Side-chain changes in a minibinder against an asparagus Myb-like protein

The binder covers a largely helical surface of the Myb-like domain-containing protein from Asparagus officinalis, where a tryptophan and several aliphatic side chains lie among charged and polar residues. The binder is a 90-residue miniprotein of three helices. All structures and effects on binding described here are computed, not measured.

Target sequence: MVGSENRKRSSNQCKKRWESLLSDYKKITIWEASNSASAYGPYSSLKPGRRRKLHLPYSFDQQVFCSLDVVIKAQEARIASSATDID

Starting binder: SPQTPEEILRDLTEIFRSDPELFGSRARRKRRLFRRLFRLLDRLDALRATGSSSASVRARIASTRRQIRETLIQLDTIFSETVADIEAAQ

Predicted structure:
């Protein structure tokens, strides 16, 4: 098959990248809330080898995580508030 | 009652993926910001993969992180507008 356009492939690549980013974000947030994090420490303190053994992302940038977390938490609050907002 | 983390991430993904034809200019801005975000994430991955701790590489990493944060803030604006439009339509 010839002629898949770069735009279509690029759009699919962006979608896959976003899904992967959120999946990794989710794994980290679940870890941070778990009893295991109390024993082993937060994701940022784990060595890459330990992260791999715990099935966590190998190298999620902490500054990107924090930036993403702020945005996601703000959106979660807006969605929840819009569903039940009482004046 | 609070949603599970899986439900929250699915809902945010649907908002990010939405392409409401009624909001054509927003859809173009959303696609542009997503493309920018992922080019920046790829750049950050490449810089970190060099393994270098030189001042030049550290500066490039810091600049890329800042641009990612700025892009995420702009995407947050689109999320807020989308939520507001959904509420107005109800």
């Amino acid at each position: 098959m010839v002629g898949s356009e770069n735009r279509k492939r690029s759009s699919n690549q962006c979608k896959k990248r976003w899904e992967s980013l959120l999946s990794d974000y989710k794994k980290i947030t679940i870890w941070e809330a778990s009893n295991s994090a109390s024993a082993y420490g937060p994701y940022s303190s784990l060595k890459p080898g330990r992260r791999r053994k715990l099935h966590l992302p190998y190298s999620f940038d902490q500054q990107v995580f924090c930036s993403l977390d702020v945005v996601i938490k703000a959106q979660e609050a807006r969605i929840a508030s819009s569903a039940t907002d009482i004046d | 009652s609070p949603q599970t983390p899986e439900e929250i991430l699915r809902d945010l993904t649907e908002i990010f993926r939405s392409d409401p034809e009624l909001f054509g200019s927003r859809a173009r801005r959303k696609r542009r910001l997503f493309r920018r975000l992922f080019r920046l994430l790829d750049r950050l991955d490449a810089l970190r993969a060099t393994g270098s701790s030189s001042a030049s590489v550290r500066a490039r990493i810091a600049s890329t992180r800042r641009q990612i944060r700025e892009t995420l803030i702009q995407l947050d604006t689109i999320f807020s507008e989308t939520v507001a439009d959904i509420e107005a339509a109800q």

Each trial alters the working design, the best variant so far, and is compared with it.

(1) Asp76→Trp and Glu87→Asn alter binder helix 3. Asp76 touches target Val71, hydrogen-bonds to Gln75 and pairs with Arg78, while Glu87 hydrogen-bonds to target Ser82. With these changes, the complex is predicted to be far less stable. No reliable binding arrangement emerges. A bulky indole may suit this polar site poorly, although either change could be responsible.

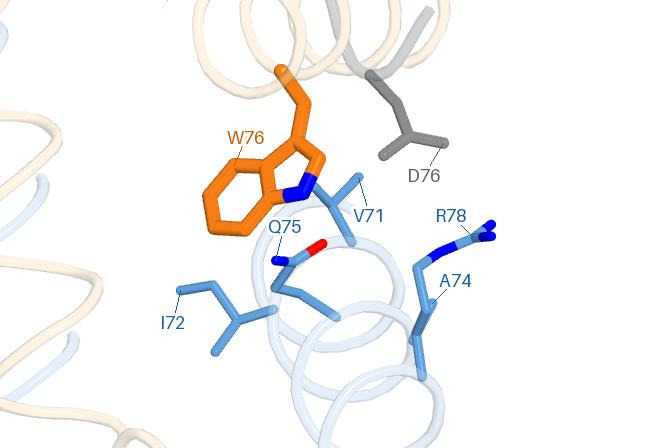
Asp76→Trp near target Val71, Gln75 and Arg78, with the old side chain gray, the new one orange and target residues blue. Throughout, dashed lines are the polar contacts of just the one model drawn; the discussion ignores those that don't recur across predictions.

(2) Arg17→Gln replaces a helix 1 residue that lies against target Lys15 and forms a salt bridge with Glu19. Leu44→Tyr replaces a helix 2 residue touching target Asp61. Together they give a severely compromised predicted affinity, and the binder cannot be placed with confidence. The lost charge and the added bulk are both plausible causes.

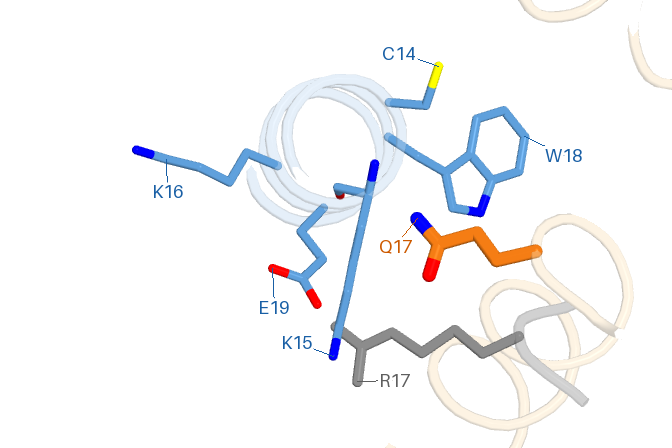
Arg17→Gln beside target Lys15, Trp18 and Glu19.

(3) Phe38→Met and Leu41→Phe in helix 2 accompany Arg69→Ala and Asp76→Glu in helix 3. Phe38 rests on target Cys14, Arg17 and Trp18, Leu41 on Val64, and Arg69 on Ser67, while Asp76 meets Val71, Gln75 and Arg78. This binder is predicted to underperform the working design by a wide margin. Its position is unresolved, and reshaping the hydrophobic center is one possible explanation.

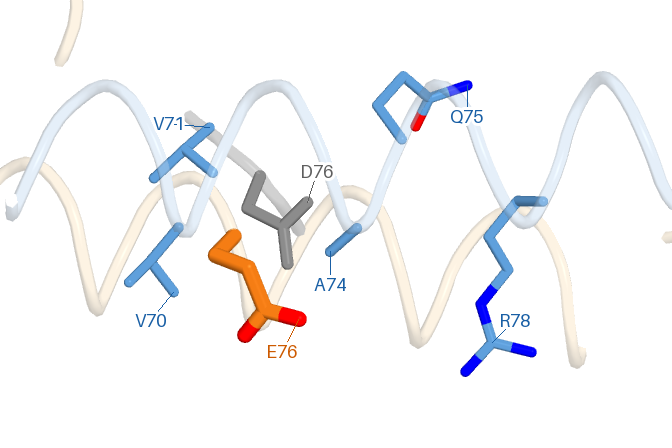
Asp76→Glu near target Val71, Gln75 and Arg78.

(4) Leu9→Phe enlarges a helix 1 residue lying on target Tyr25 and Lys26. Asp45→Glu lengthens a helix 2 acid paired with target Arg17. There is reason to expect stronger binding, and both changes enter the working design. Phe9 now lies against target Leu22 and Ile72, and binder Phe34 gains target Cys14. Glu45 makes no lasting contact, and binder Arg48 loses its hydrogen bond to target Ser59. Added hydrophobic packing may outweigh these polar losses, though neither change is tested alone.

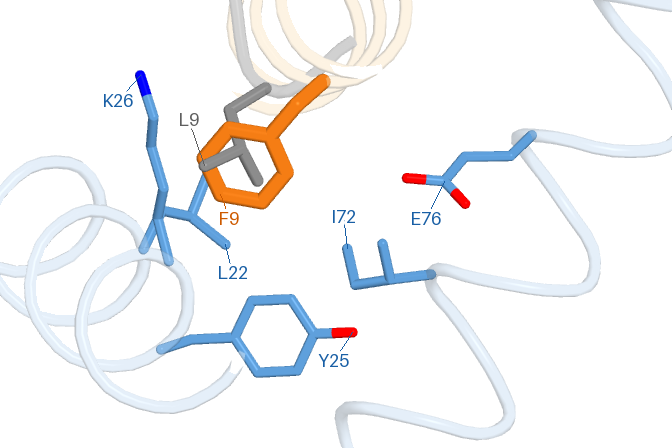
Leu9→Phe among target Leu22, Tyr25, Lys26 and Ile72.

(5) Ile8→Leu, Arg17→Lys, Leu37→Met and Arg65→Met span all three helices. Ile8 touches target Glu76, binder Arg17 touches Lys15, and Leu37 touches Trp18. Arg65 pairs with target Asp61 and lies against Gln63. In the calculation, the set looks like a major downgrade, with no dependable placement. Methionine cannot maintain the salt bridge to Asp61, which may contribute.

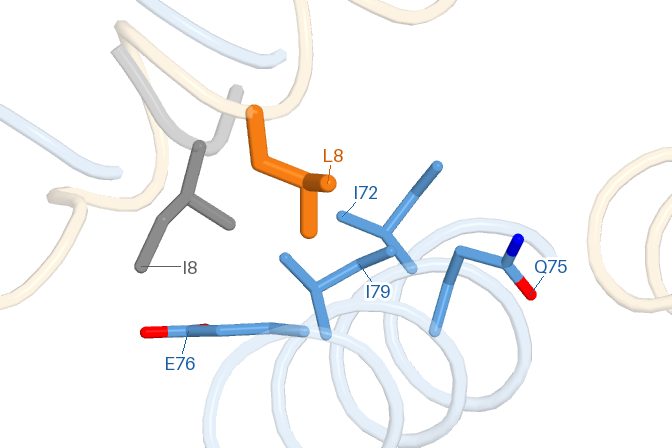
Ile8→Leu near target Ile72, Glu76 and Ile79.

(6) Phe38→Lys exchanges the ring on target Cys14, Arg17 and Trp18 for a charged chain, and Arg65→Lys shortens the partner of target Asp61. Predicted affinity is greatly diminished, and no convincing complex forms. Lys38 would bring a positive charge into a hydrophobic contact beside target Arg17, a likely penalty, although Lys65 may also matter.

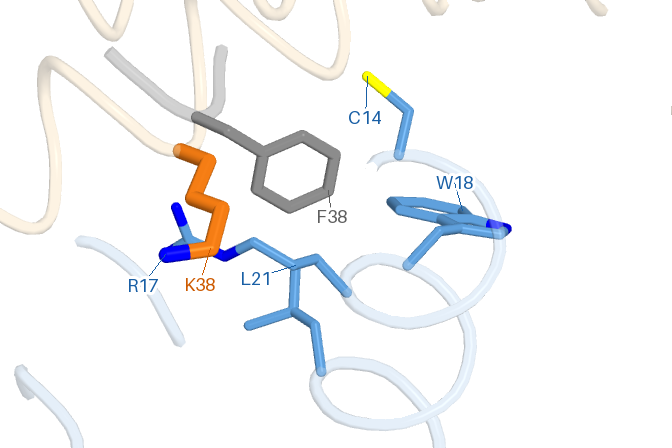
Phe38→Lys, overlaid on the earlier pose, beside target Cys14, Arg17 and Trp18.

(7) Arg31→Leu and Phe34→Tyr fall on neighboring turns of helix 2. Arg31 has no persistent target contact, and Phe34 lies on target Cys14 and Trp18. Once the binder acquires both, the complex is expected to be more stable, so they are carried forward. Leu31 reaches target Ser11 and Cys14, while Tyr34 keeps the contacts of phenylalanine. The pair probably helps by extending the nonpolar surface and removing a positive charge near a basic stretch of the target.

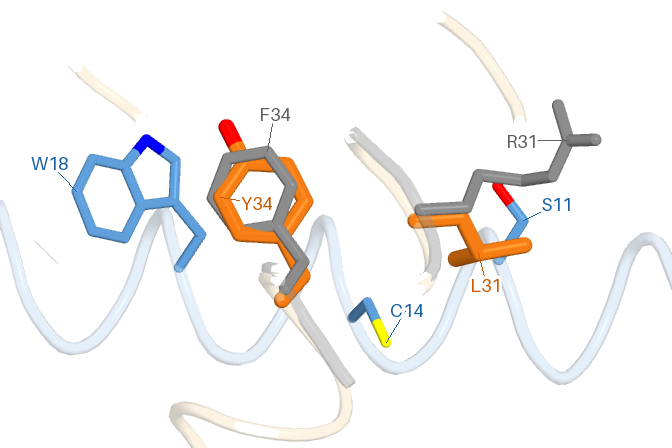
Arg31→Leu and Phe34→Tyr against target Ser11, Cys14 and Trp18.

(8) Glu6→Val alters a helix 1 residue currently without a stable contact. Tyr34→Arg, Leu37→Met and Phe38→Tyr replace helix 2 residues gathered on target Trp18. The modeled affinity is compromised. Arg34 and Met37 retain their partners, but Tyr38 leaves Trp18 and hydrogen-bonds to target Arg9. Binder Leu41 trades target Val64 for Arg17, and binder Asp42 loses its salt bridge to that arginine. The new contacts apparently fail to compensate for less aromatic packing on Trp18 and the lost charge pair.

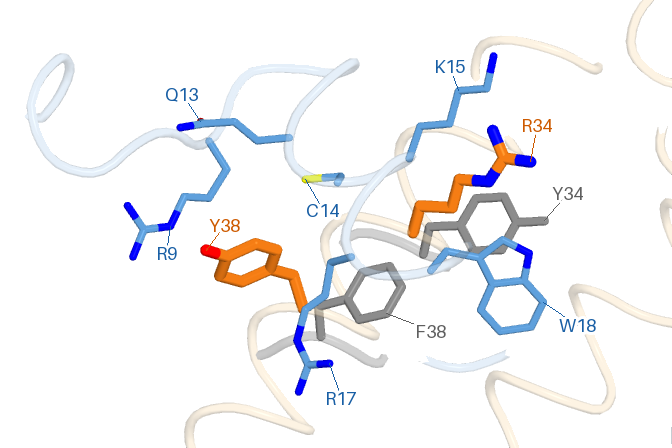
Phe38→Tyr and Tyr34→Arg near target Arg9, Cys14, Arg17 and Trp18.

(9) Phe79→His and Ser80→Asn alter helix 3, where Phe79 lies on target Gln75 and Ile79 and Ser80 grazes Arg78. This binder is predicted to roughly match the working design, which is kept. In a shifted complex, both new residues hydrogen-bond to target Gln75, and Asn80 also to Arg78. Binder Phe9 loses target Ile72, and binder Leu12 loses Ile79, suggesting that polar gains offset hydrophobic losses.

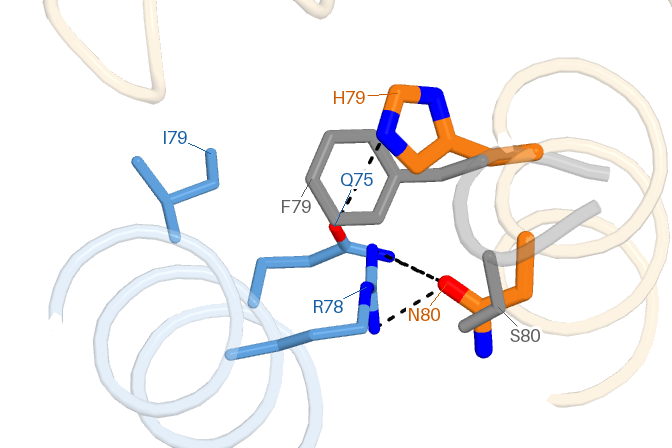
Phe79→His and Ser80→Asn beside target Gln75, Arg78 and Ile79.

(10) Phe9→Ile, Leu31→Phe, Phe38→Trp and Leu72→Pro all replace hydrophobic contacts. Phe9 meets target Leu22 and Ile72, Leu31 meets Ser11 and Cys14, and Phe38 meets Cys14, Arg17 and Trp18. Leu72, in helix 3, meets target Trp18, Ser67 and Leu68. Much weaker binding is expected, and the binder has no well-defined position. Proline may distort helix 3, so the result says little about the other changes.

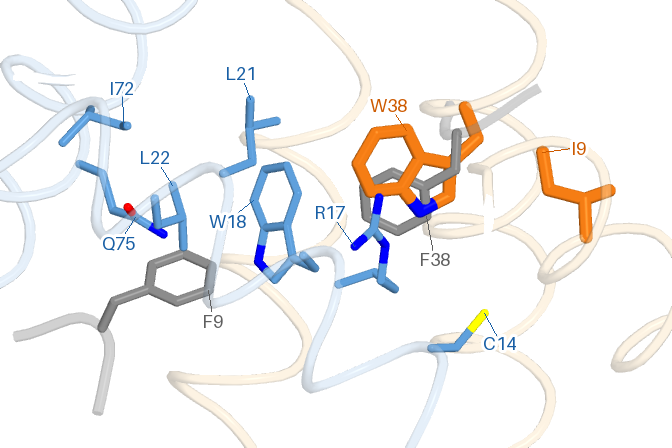
Phe38→Trp and Phe9→Ile near target Cys14, Trp18, Leu22 and Ile72.

(11) Glu6→Lys reverses a charge that has no steady partner, and Phe38→Leu substitutes an aliphatic group for the ring on target Cys14, Arg17 and Trp18. Computationally, the pair looks like a steep downgrade, and docking is uncertain. Leucine may cover Trp18 inadequately, while Lys6 could be repelled by target Lys26, which Glu6 touches in the starting complex.

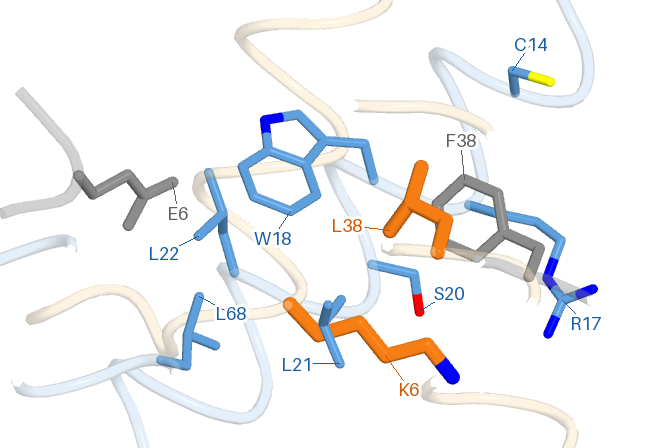
Phe38→Leu and Glu6→Lys, overlaid on the earlier pose, with target Cys14, Arg17, Trp18 and Leu22.

(12) Pro5→Lys changes a helix 1 residue resting on target Glu76, and Arg48→Gly removes a helix 2 side chain paired with target Asp61. Predicted affinity is essentially retained, and the working design stays as it is. Lys5 only brushes Glu76, Gly48 makes no lasting contact, and binder Arg17 gains target Glu19. The Arg48 salt bridge seems dispensable, perhaps because binder Arg65 also serves Asp61.

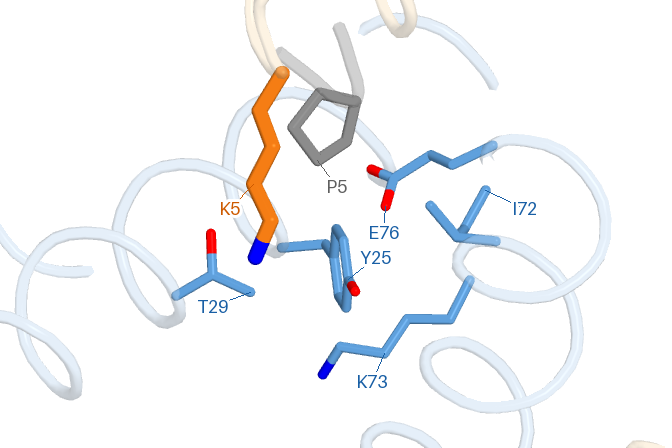
Pro5→Lys near target Tyr25, Lys73 and Glu76.

(13) Gln3→Gly alters a loop residue with no regular target contact, and Leu41→Pro replaces the helix 2 residue on target Val64. The resulting complex is predicted to be far less stable, with no trustworthy geometry. Proline is the likelier cause, since it both removes the leucine side chain and interrupts helical hydrogen bonding.

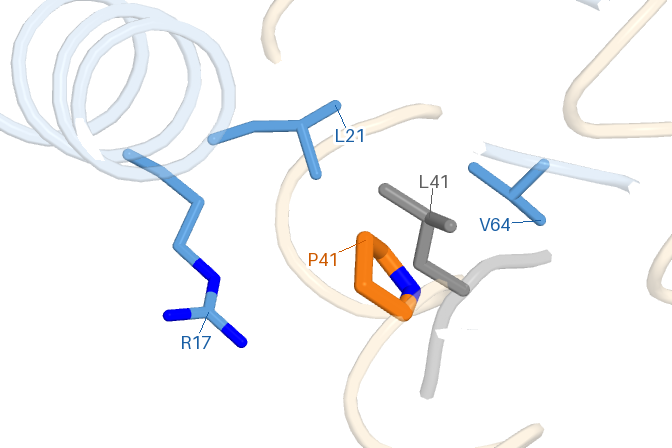
Leu41→Pro near target Arg17, Leu21 and Val64.

(14) Phe9→Ile, Tyr34→Pro, Arg35→Lys and Phe79→Tyr are combined. Phe9 touches target Leu22 and Ile72, Tyr34 touches Cys14 and Trp18, and Phe79 touches Gln75 and Ile79. Arg35 skims target Ser10 and Cys14. The computed affinity is reduced. The binder shifts, bringing Ile9 to Trp18, while Lys35 behaves much like arginine. Pro34 keeps only Cys14, and Tyr79 has no steady contact. Thinner packing at both ends of the interface probably explains the decline.

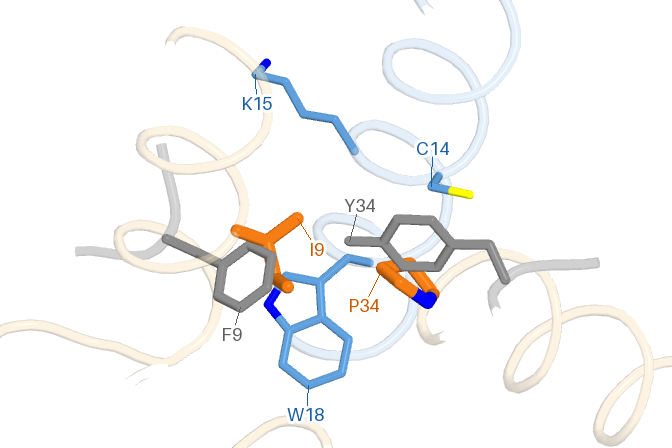
Phe9→Ile and Tyr34→Pro near target Cys14, Lys15 and Trp18, with the old binder overlaid on the new pose.

(15) Arg17→Ser shortens a binder residue that now just grazes target Lys15. Leu72→Gln makes the contact with target Trp18, Ser67 and Leu68 polar. This binder is predicted to fall far behind the working design, and no credible arrangement is found. Burying an amide against Trp18 and Leu68 is probably costly, although Ser17 may share responsibility.

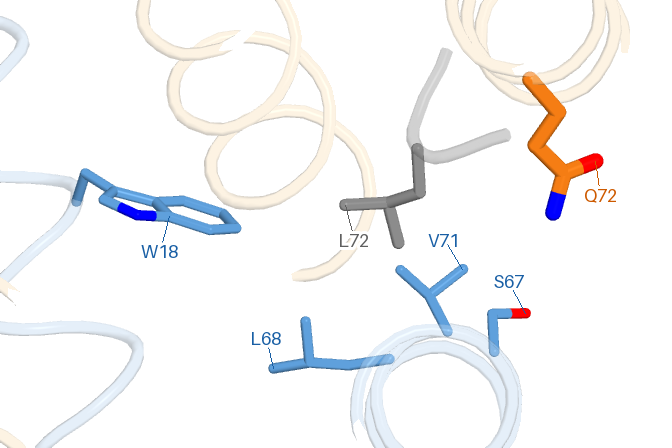
Leu72→Gln, overlaid on the earlier pose, among target Trp18, Ser67, Leu68 and Val71.

(16) Ile8→Leu, Arg10→Asp and Ser18→Ala in helix 1 accompany Asp76→Gln. Ile8 lies on target Glu76 and Ile79, whereas Arg10 and Ser18 have no stable partners. Asp76 touches target Val71 and hydrogen-bonds to Gln75. Binding is expected to strengthen, and the set is adopted. The binder shifts, and Asp10 forms a salt bridge with target Lys15, despite the like charge of nearby Glu19. Gln76 preserves both contacts, Leu8 and Ala18 make none that persist, and binder Phe79 gains target Arg78. The new charge pair may help, but its contribution is not isolated.

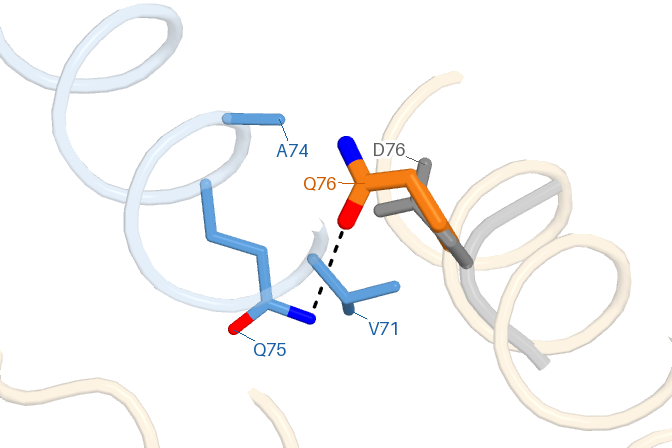
Asp76→Gln beside target Val71, Ala74 and Gln75.

The design from trial 16, which also carries the changes of trials 4 and 7, is the best overall. Its interface is modeled with confidence, and it is predicted to bind far better than the starting binder.

Final binder: SPQTPEELFDDLTEIFRADPELFGSRARRKLRLYRRLFRLLDRLEALRATGSSSASVRARIASTRRQIRETLIQLQTIFSETVADIEAAQ

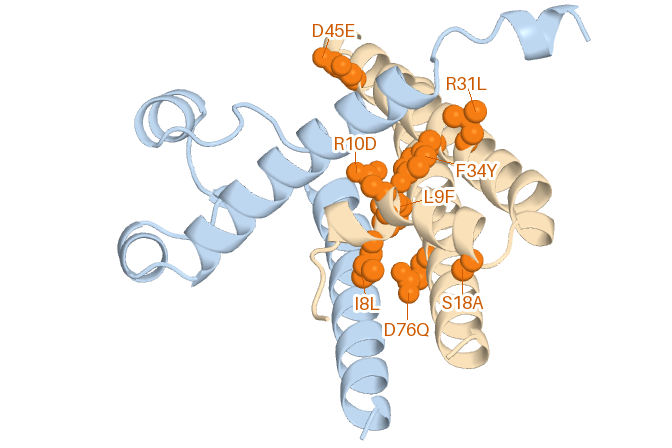
The final complex, with the target pale blue, the binder pale orange and side chains differing from the start as orange spheres.

The predictions favor a hydrophobic center built around target Trp18, with aromatic side chains at binder positions 9, 34 and 38 and leucine at 37 and 72. Leu31 extends this surface to target Ser11, and Leu41 and Ile68 cover target Val64. Around it, they favor complementary charges: binder Glu6 for target Lys26, Asp10 for Lys15, Asp42 for Arg9 and Arg17, Arg65 for Asp61, and Glu87 for Arg78. Near target Gln75, a hydrogen-bonding side chain such as Gln76 fits, and Phe79 with Ser80 can give way to a more polar pair.

The predictions disfavor proline within the contacting helices and polar or charged residues at positions 38 and 72. Every variant that replaces Phe38 fares worse, as does every one that replaces binder Arg17, whose sparse contacts do not explain this. Because changes always come in groups, these preferences remain inferences, but they argue for preserving the center and exploring its edges.